The target is a Type I restriction modification DNA specificity domain-containing protein from Bacteroidota, possibly just one domain of it.

Target sequence: MQLVKIYTFNPKNQINEFDVFVLCKGLNSGKPLEKPCPNSFVVACKNQEEKDFYTTLLFGLWKIKHFYPYHTGSVIPFIRISDFKQIVKEQANRVSIKPQDFIEDVHKFKLIERKQKQIYEQMALLNDVKRALIYRHFHSKR

Starting antibody Fv, numbered sequentially along VH and along VL: VH: QVQLQESGPGLVKPSQTLSLTCSFSGFSLSSSGYAIGWIRQPSGKGLEWLAHIDSDDGIYYNPSLKSRLTISKDTSKNQVSLKITSVTAADTAVYFCARGEEGMGYFDSWGQGTLVTVSS VL: DIQMTQSTSSLSASVGDRVTITCRASQSVEFDVNWYQQKPGKAVKLLIYWASRLQSGVPSRFSGSGSGTDYTLTISSLQQEDFATYFCQQYLDFQYTFGQGTKLEIK

Structure prediction before any mutation:
């Protein structure tokens, strides 16, 4: 079992095809990022399969707020890279006990999120309709 | 296309609360990774960052002004608001809103600014 | 708190000149320095981010460099449209600090 290489992003460093990024400073520390920033960790994956696994793992950890207890600092919270490495190692090992179950459950989770997004869009439309049905009677000009 | 527009009262009396609104289009503040910041510029002076709010409800204030500032967003209206309490002549400035991305450290799109004068 | 100092408030130059504008941070900012252009009646425009990266749509005559506390914006061949005020800005620990600005004027 080989640990994935993890380091702090430096703007001078080369961005590799299979790199995964996670915000390491601020109130949203632990959030997966779509692209690098100066305040992020890099998870240096070797191939697409490893990138998909770690992307999925980090997404899950963010959604359950797993990193929140590891926020440190009194003014601006941050996550220490040593804590991040240990969390990723421990959780990657845990899900690797039944890797097919993990992959299937993440797929189900993504389907549920897509459905939730559709429901939020429908709720926004319903709120617009409710507003239109009443508001026009009290604001007849434009 | 990304657009931002500030609106404000133009003139405010000392000791009152200054309220500003940023209306934006071409992007969302709902789980998007974007943020809106407020920056001001007194006449003939430099730029001063005031506050920003991101799409995951992170709120950050300039520490020297924090006790007077409140930032909020209404994602359904694509609006961000800033309130500054107990204004003085030192708060007379052009006020800008600008878009950033969380963690990127820069503002890539700016409004044209709105002048607010605190009458002496 | 970090202060960004632009020691030159005004700089005169001619079209075609190579111009360098400097910015100094009160402590190391680890390349998290950005450069902006401001013209009267126009929205502020991002030019350079992370010390040296050129923003999309910005002419290649603009470049940035620096490390630690000292950063520069360079215009390799000044054009008529480049007469403006230039600001540096740092981002550290979710705080934004701007320099006082350098006004680039026609000579």
């Amino acid at each position: 079992m080989q640990l994935v290489k993890i380091y702090t992003f430096n703007p001078k460093n080369q961005i590799n095809e299979f790199d995964v990024f996670v915000l390491c400073k601020g109130l949203n520390s632990g959030k997966p990022l779509e692209k690098p920033c100066p305040n992020s960790f890099v998870v240096a994956c070797k191939n697409q399969e490893e990138k998909d696994f770690y992307t999925t793992l980090l997404f899950g950890l963010w959604k359950i707020k797993h990193f929140y207890p590891y926020h440190t600092g009194s003014v601006i919270p941050f996550i220490r890279i040593s804590d991040f490495k240990q969390i990723v190692k421990e959780q990657a090992n845990r899900v690797s006990i039944k890797p097919q179950d993990f992959i299937e459950d993440v797929h189900k989770f993504k389907l549920i999120e897509r459905k939730q997004k559709q429901i939020y869009e429908q709720m926004a439309l319903l709120n617009d309709v409710k507003r239109a049905l009443i508001y026009r009677h009290f604001h007849s000009k434009r | 296309q990304v657009q931002l527009q500030e609106s404000g009262p133009g003139l405010v009396k000392p000791s009152q609360t200054l309220s500003l609104t940023c209306s934006f289009s071409g992007f969302s503040l709902s789980s998007s990774g974007y943020a809106i910041g407020w920056i001001r510029q007194p006449s003939g002076k430099g730029l001063e960052w005031l506050a920003h709010i991101d799409s995951d409800d992170g709120i950050y204030y300039n520490p020297s002004l924090k006790s007077r500032l409140t930032i909020s967003k209404d994602t359904s209206k694509n609006q961000v608001s800033l309130k500054i309490t107990s204004v003085t002549a030192a708060d007379t400035a052009v006020y800008f809103c600008a878009r950033g991305e969380e963690g990127m450290g820069y503002f890539d799109s700016w409004g044209q600014g709105t002048l607010v004068t605190v009458s002496s | 708190d970090i202060q960004m100092t632009q020691s030159t408030s005004s700089l005169s130059a001619s079209v075609g000149d190579r111009v360098t504008i400097t910015c100094r941070a009160s402590q190391s900012v680890e390349f998290d320095v950005n450069w902006y252009q401001q013209k009267p009646g126009k929205a502020v425009k991002l030019l350079i981010y992370w010390a040296s990266r050129l923003q999309s749509g910005v002419p290649s005559r603009f470049s940035g460099s620096g490390s630690g506390t000292d950063y520069t914006l360079t215009i390799s061949s000044l054009q008529q449209e480049d007469f403006a005020t230039y600001f540096c800005q740092q981002y550290l620990d979710f705080q934004y600090t701007f320099g006082q600005g350098t006004k680039l004027e026609i000579k």

Every structure and effect on binding here is computed rather than measured.

## Mutant 1: VH D56E

Per the model, VH D56E probably enhances recognition of the target. The original aspartate, in CDR-H2, forms a salt bridge with target K31. Glutamate keeps that bridge and also rests against target N28, so its extra methylene seems to add useful reach. This mutant becomes the reference, the design on which further substitutions are made and judged.

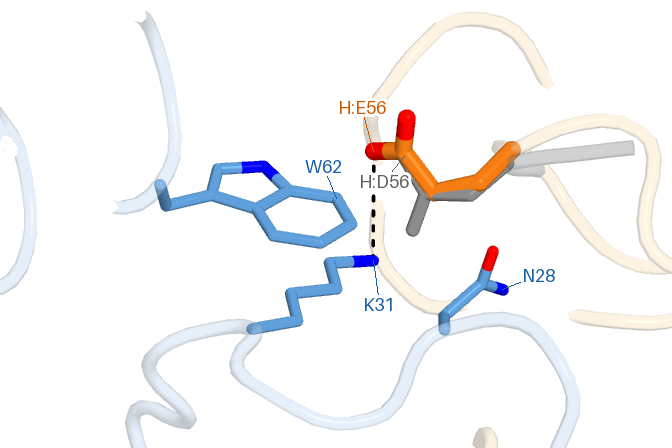
VH D56E near target N28, K31 and W62, with the old binder overlaid on the new pose (old side chain gray, new orange, target blue). Each close-up shows one of several predicted models, with close polar atoms joined by dashes; the text goes by what most predictions agree on, which may be fewer bonds.

## Mutant 2: VH G103T

As long as VH G103T is included, the binder is expected to fall far short of the reference. This CDR-H3 glycine just grazes target L23, C37 and P38, and with threonine the model cannot place the binder reliably. A branched side chain may not fit here, or the loop may need glycine's flexibility. Glycine stays.

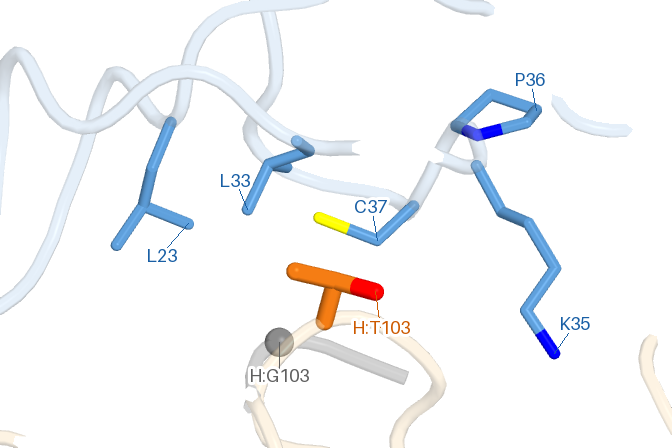
VH G103T overlaid on the earlier pose, among target L23, L33, K35, P36 and C37.

## Mutant 3: VH G58A and VL F94Y

With VH G58A and VL F94Y, the binder is predicted to hold the target more firmly. In CDR-H2, alanine's methyl group sits against target L27, which glycine hardly reaches. In CDR-L3, tyrosine keeps the ring's contacts with target K25 and G26, touches I76, and hydrogen bonds to the K25 backbone. Either substitution could explain the gain, and both enter the reference.

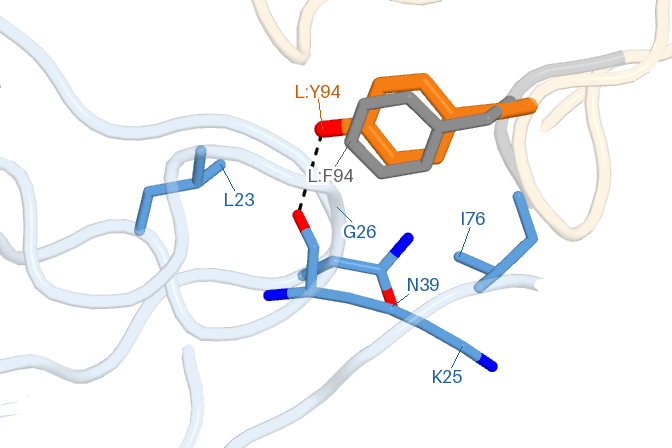
VL F94Y beside target L23, K25, G26, N39 and I76.

## Mutant 4: VH E56D and VL Y94F

According to the model, the reversions VH E56D and VL Y94F probably impair recognition. Aspartate retains the salt bridge to target K31 but loses touch with N28 and W62. Phenylalanine picks up target L23 while giving up I76 and the K25 backbone hydrogen bond. Mutant 1 suggests that the shorter acid accounts for at least part of the loss. Neither reversion is kept.

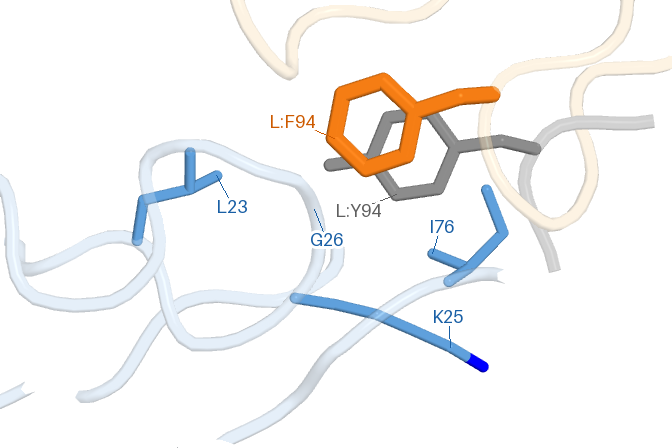
VL Y94F with target L23, K25, G26 and I76.

## Mutant 5: VH A58R and VL D32N

A binder carrying VH A58R and VL D32N is expected to underperform the reference. Arginine still meets target L27 and adds hydrogen bonds to N28 and Y68, while the CDR-L1 asparagine makes fuller contact with target P38. These contacts do not explain the drop. Both substitutions make the binder more positive, which may be costly at a site rich in lysines. The reference stands.

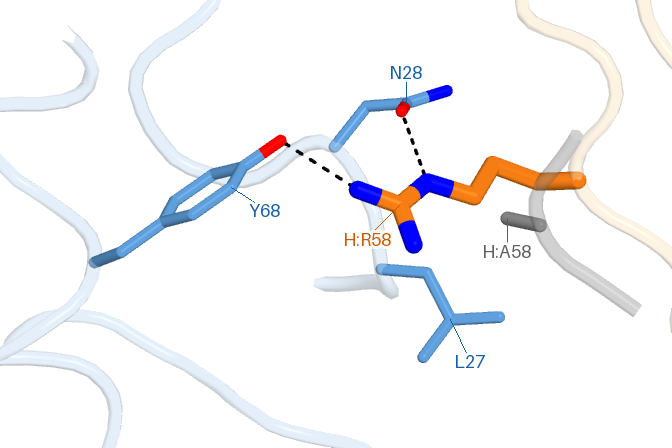
VH A58R with target L27, N28 and Y68.

## Mutant 6: VH I59K and VL Y94F

With VH I59K and VL Y94F, the modelled binder holds the target about as firmly as before. VH 59, in CDR-H2, only brushes target L27 with either side chain. Phenylalanine loses the hydrogen bond but stays against target K25, G26 and I76. The hydroxyl therefore looks dispensable, unless the lysine offsets its loss. The reference is unchanged.

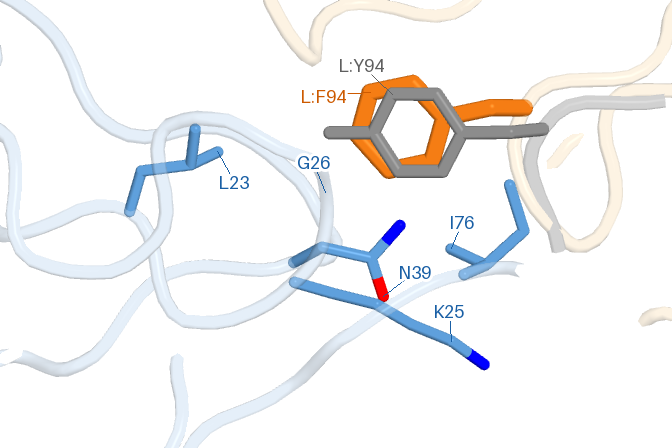
VL Y94F amid target L23, K25, G26, N39 and I76.

## Mutant 7: VH E56Y and VH Y60L

Per the model, VH E56Y with VH Y60L probably impairs recognition severely, and no trustworthy complex emerges. Tyrosine cannot replace glutamate's salt bridge to target K31. Leucine removes a CDR-H2 tyrosine that lies against target L27 and I76 and hydrogen bonds to the L27 backbone. Either loss could be responsible, and both substitutions are dropped.

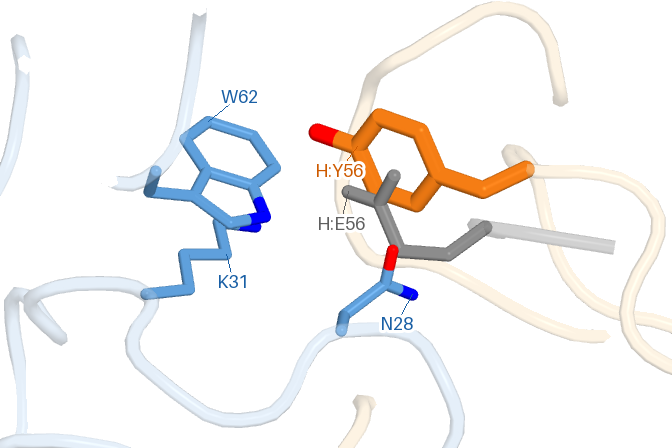
VH E56Y near target N28, K31 and W62.

## Mutant 8: VH A58S and VH Y60T

As long as VH A58S and VH Y60T are present, predicted binding trails the reference by a wide margin. Serine trades contact with target L27 for a hydrogen bond to N28, and threonine keeps none of the tyrosine's interactions. Elsewhere, VH S30 meets target Y120, but VL D93 loses its salt bridge to target K25. The missing ring is a plausible cause, though it is not tested alone. The pair is discarded.

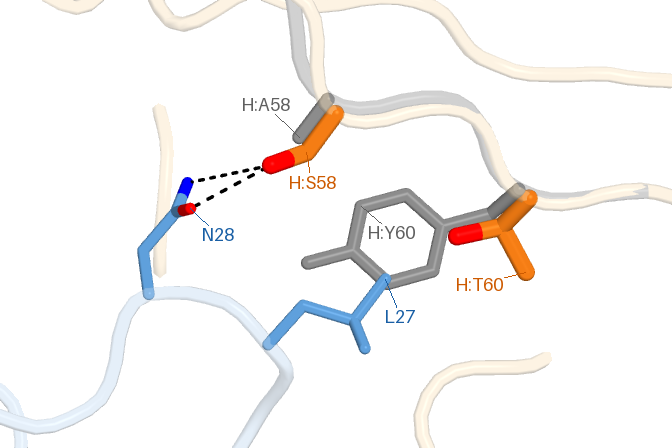
VH Y60T and VH A58S by target L27 and N28, with the old binder overlaid on the new pose.

## Mutant 9: VH I59V and VH G103D

With VH I59V and VH G103D, the binder is predicted to hold the target less firmly. Valine remains peripheral, whereas the aspartate contacts target L23, hydrogen bonds to N28 and forms a salt bridge with K31. The binder shifts, bringing VL W50 to target P36 and the VL L92 backbone to target K25. However, VH E56 loses target K31 and VH E102 loses target L23, so the new interactions seem to come at the expense of established ones. Neither substitution is kept.

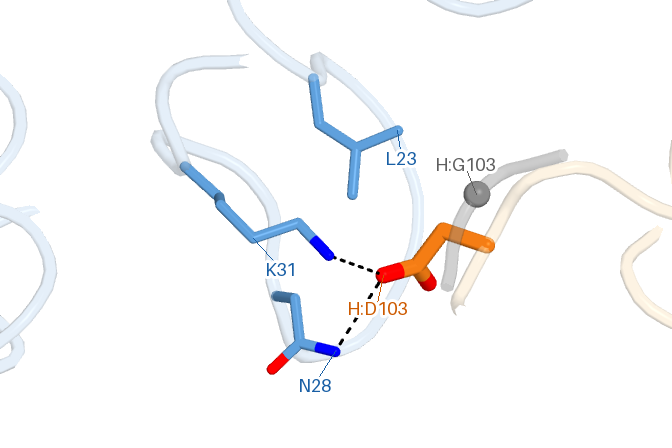
VH G103D with target L23, N28 and K31, the old binder superimposed on the new pose.

## Mutant 10: VH Y60F and VL D93G

In the model, VH Y60F plus VL D93G probably damages recognition badly, leaving the binder's position uncertain. Phenylalanine lacks the hydroxyl for bonding to the target L27 backbone, and glycine removes the CDR-L3 salt bridge to target K25. Retaining a ring at VH 60 is not enough in this pairing, though the two effects cannot be separated. The reference stands.

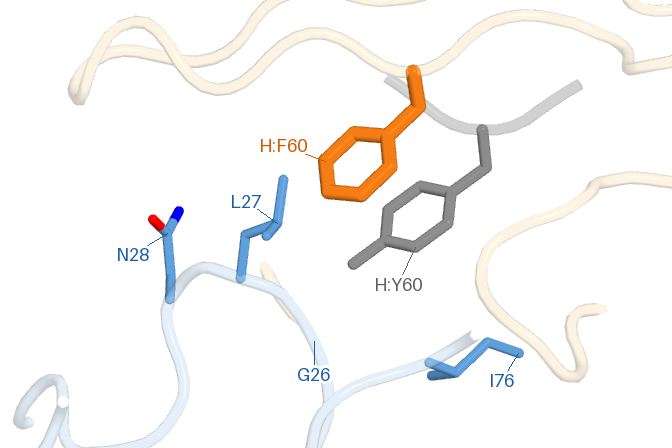
VH Y60F beside target G26, L27, N28 and I76.

## Mutant 11: VH E102R and VL R53Y

Once VH E102R and VL R53Y are included, the binder is expected to lag far behind the reference, and it has no dependable modelled pose. The CDR-H3 glutamate normally touches target L23, hydrogen bonds to N28 and pairs with K31, a lysine that arginine would likely repel. The CDR-L2 substitution also removes the arginine that bonds to the target P11 backbone. Both are set aside.

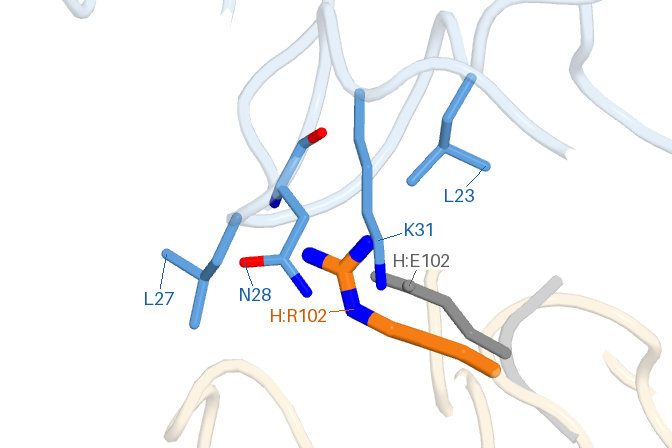
VH E102R overlaid on the earlier pose, near target L23, L27, N28 and K31.

## Mutant 12: VH I59K and VL Y91F

With VH I59K and VL Y91F, the computed hold on the target is firmer. Lysine, like isoleucine, only skims target L27. In CDR-L3, phenylalanine lightly touches target N39, where tyrosine has no consistent target contact. Such faint contacts do not explain the gain, which may be indirect. Both substitutions join the reference.

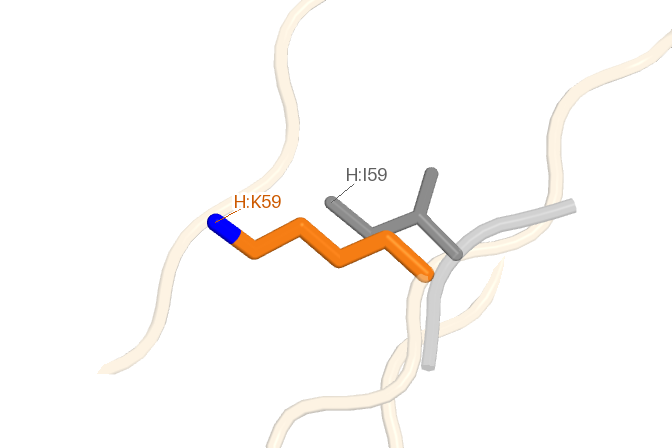
VH I59K, with no target residue close enough to draw.

## Mutant 13: VL D32Y and VL Y94P

Per the model, VL D32Y with VL Y94P probably weakens recognition. The new tyrosine keeps target P38 and adds hydrogen bonding to N39, while VH E102 and VL F91 settle against target K31 and P38, respectively. Proline retains target I76 but loses K25 and G26. The VL D93 salt bridge also goes, as does VL W50's contact with target P11. The losses around K25 may outweigh the gains, and the pair is dropped.

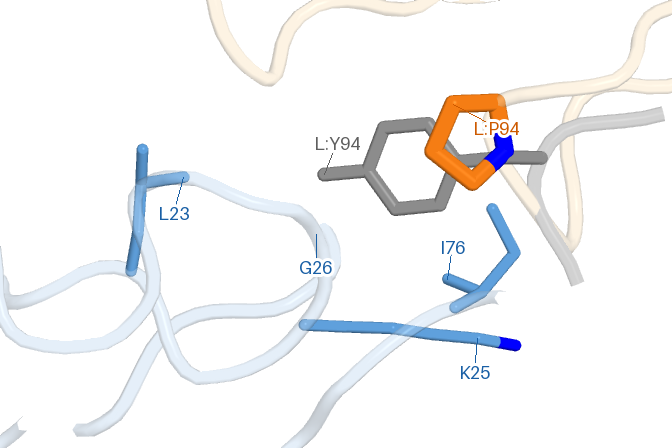
VL Y94P with target L23, K25, G26 and I76.

## Mutant 14: VH E102Y

As long as it carries VH E102Y, the binder is predicted to perform far below the reference. The model finds no convincing arrangement, and here a lone substitution is responsible. A bulky, neutral ring seems a poor replacement for an acid that engages both target N28 and K31. Losing that acid could also explain mutant 11. Glutamate stays.

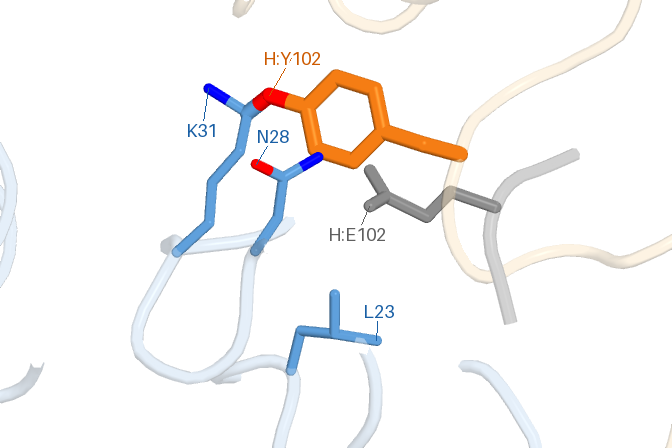
VH E102Y next to target L23, N28 and K31.

## Mutant 15: VH E56Q and VL D32E

With VH E56Q and VL D32E, the binder is predicted to hold the target far less firmly. Glutamine loses the charge that pairs with target K31, along with the N28 and W62 contacts, and the longer acid at VL 32 no longer meets target P38. The binder moves, and VL W50 loses target P11. Either modest chemical change could drive this, and neither is kept.

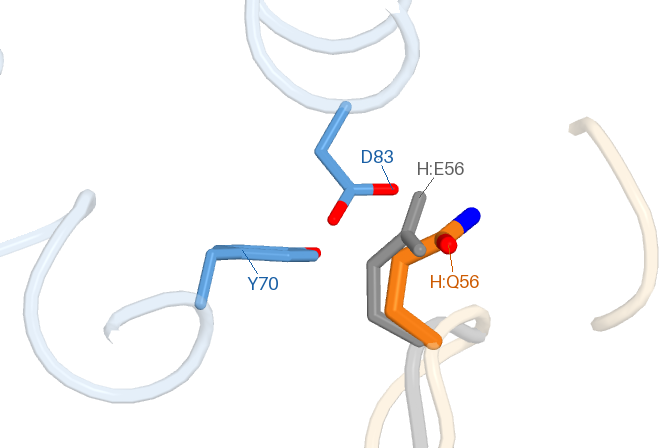
VH E56Q with target Y70 and D83, the old binder overlaid on the new pose.

## What the predictions favor

Mutant 12 is the best of the series, with predicted binding far better than the start and a confidently modelled interface. It carries VH D56E, G58A and I59K, plus VL Y91F and F94Y.

Final sequence: VH: QVQLQESGPGLVKPSQTLSLTCSFSGFSLSSSGYAIGWIRQPSGKGLEWLAHIDSEDAKYYNPSLKSRLTISKDTSKNQVSLKITSVTAADTAVYFCARGEEGMGYFDSWGQGTLVTVSS VL: DIQMTQSTSSLSASVGDRVTITCRASQSVEFDVNWYQQKPGKAVKLLIYWASRLQSGVPSRFSGSGSGTDYTLTISSLQQEDFATYFCQQFLDYQYTFGQGTKLEIK

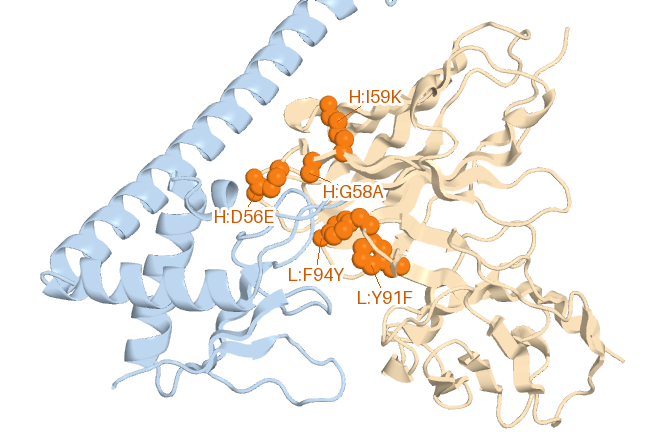
The final complex, with the target pale blue, the binder pale orange and side chains that differ from the start as orange spheres.

The predictions favor well-placed acids facing the target's lysines. The clearest evidence is for glutamate at VH 56 and VH 102, both engaging target N28 and K31. VH E101 pairs with target K35, VL D93 pairs with target K25, and VH D54 bonds to target N28, although none is tested alone.

Around target K25, G26, L27 and I76, the best designs have tyrosine at VH 60, a small alanine at VH 58 and an aromatic ring at VL 94. The unvaried VH M104, VL F31 and VL W50 supply hydrophobic contact around target P11, C37 and P38.

The predictions argue against removing the interface acids, enlarging VH G103 or replacing VH Y60, with the last resting on paired substitutions only. Pairs that alter VL D32 or put proline at VL 94 also fare poorly. Extra hydrogen bonds are no guarantee of better predicted binding, especially when an existing salt bridge is lost along the way.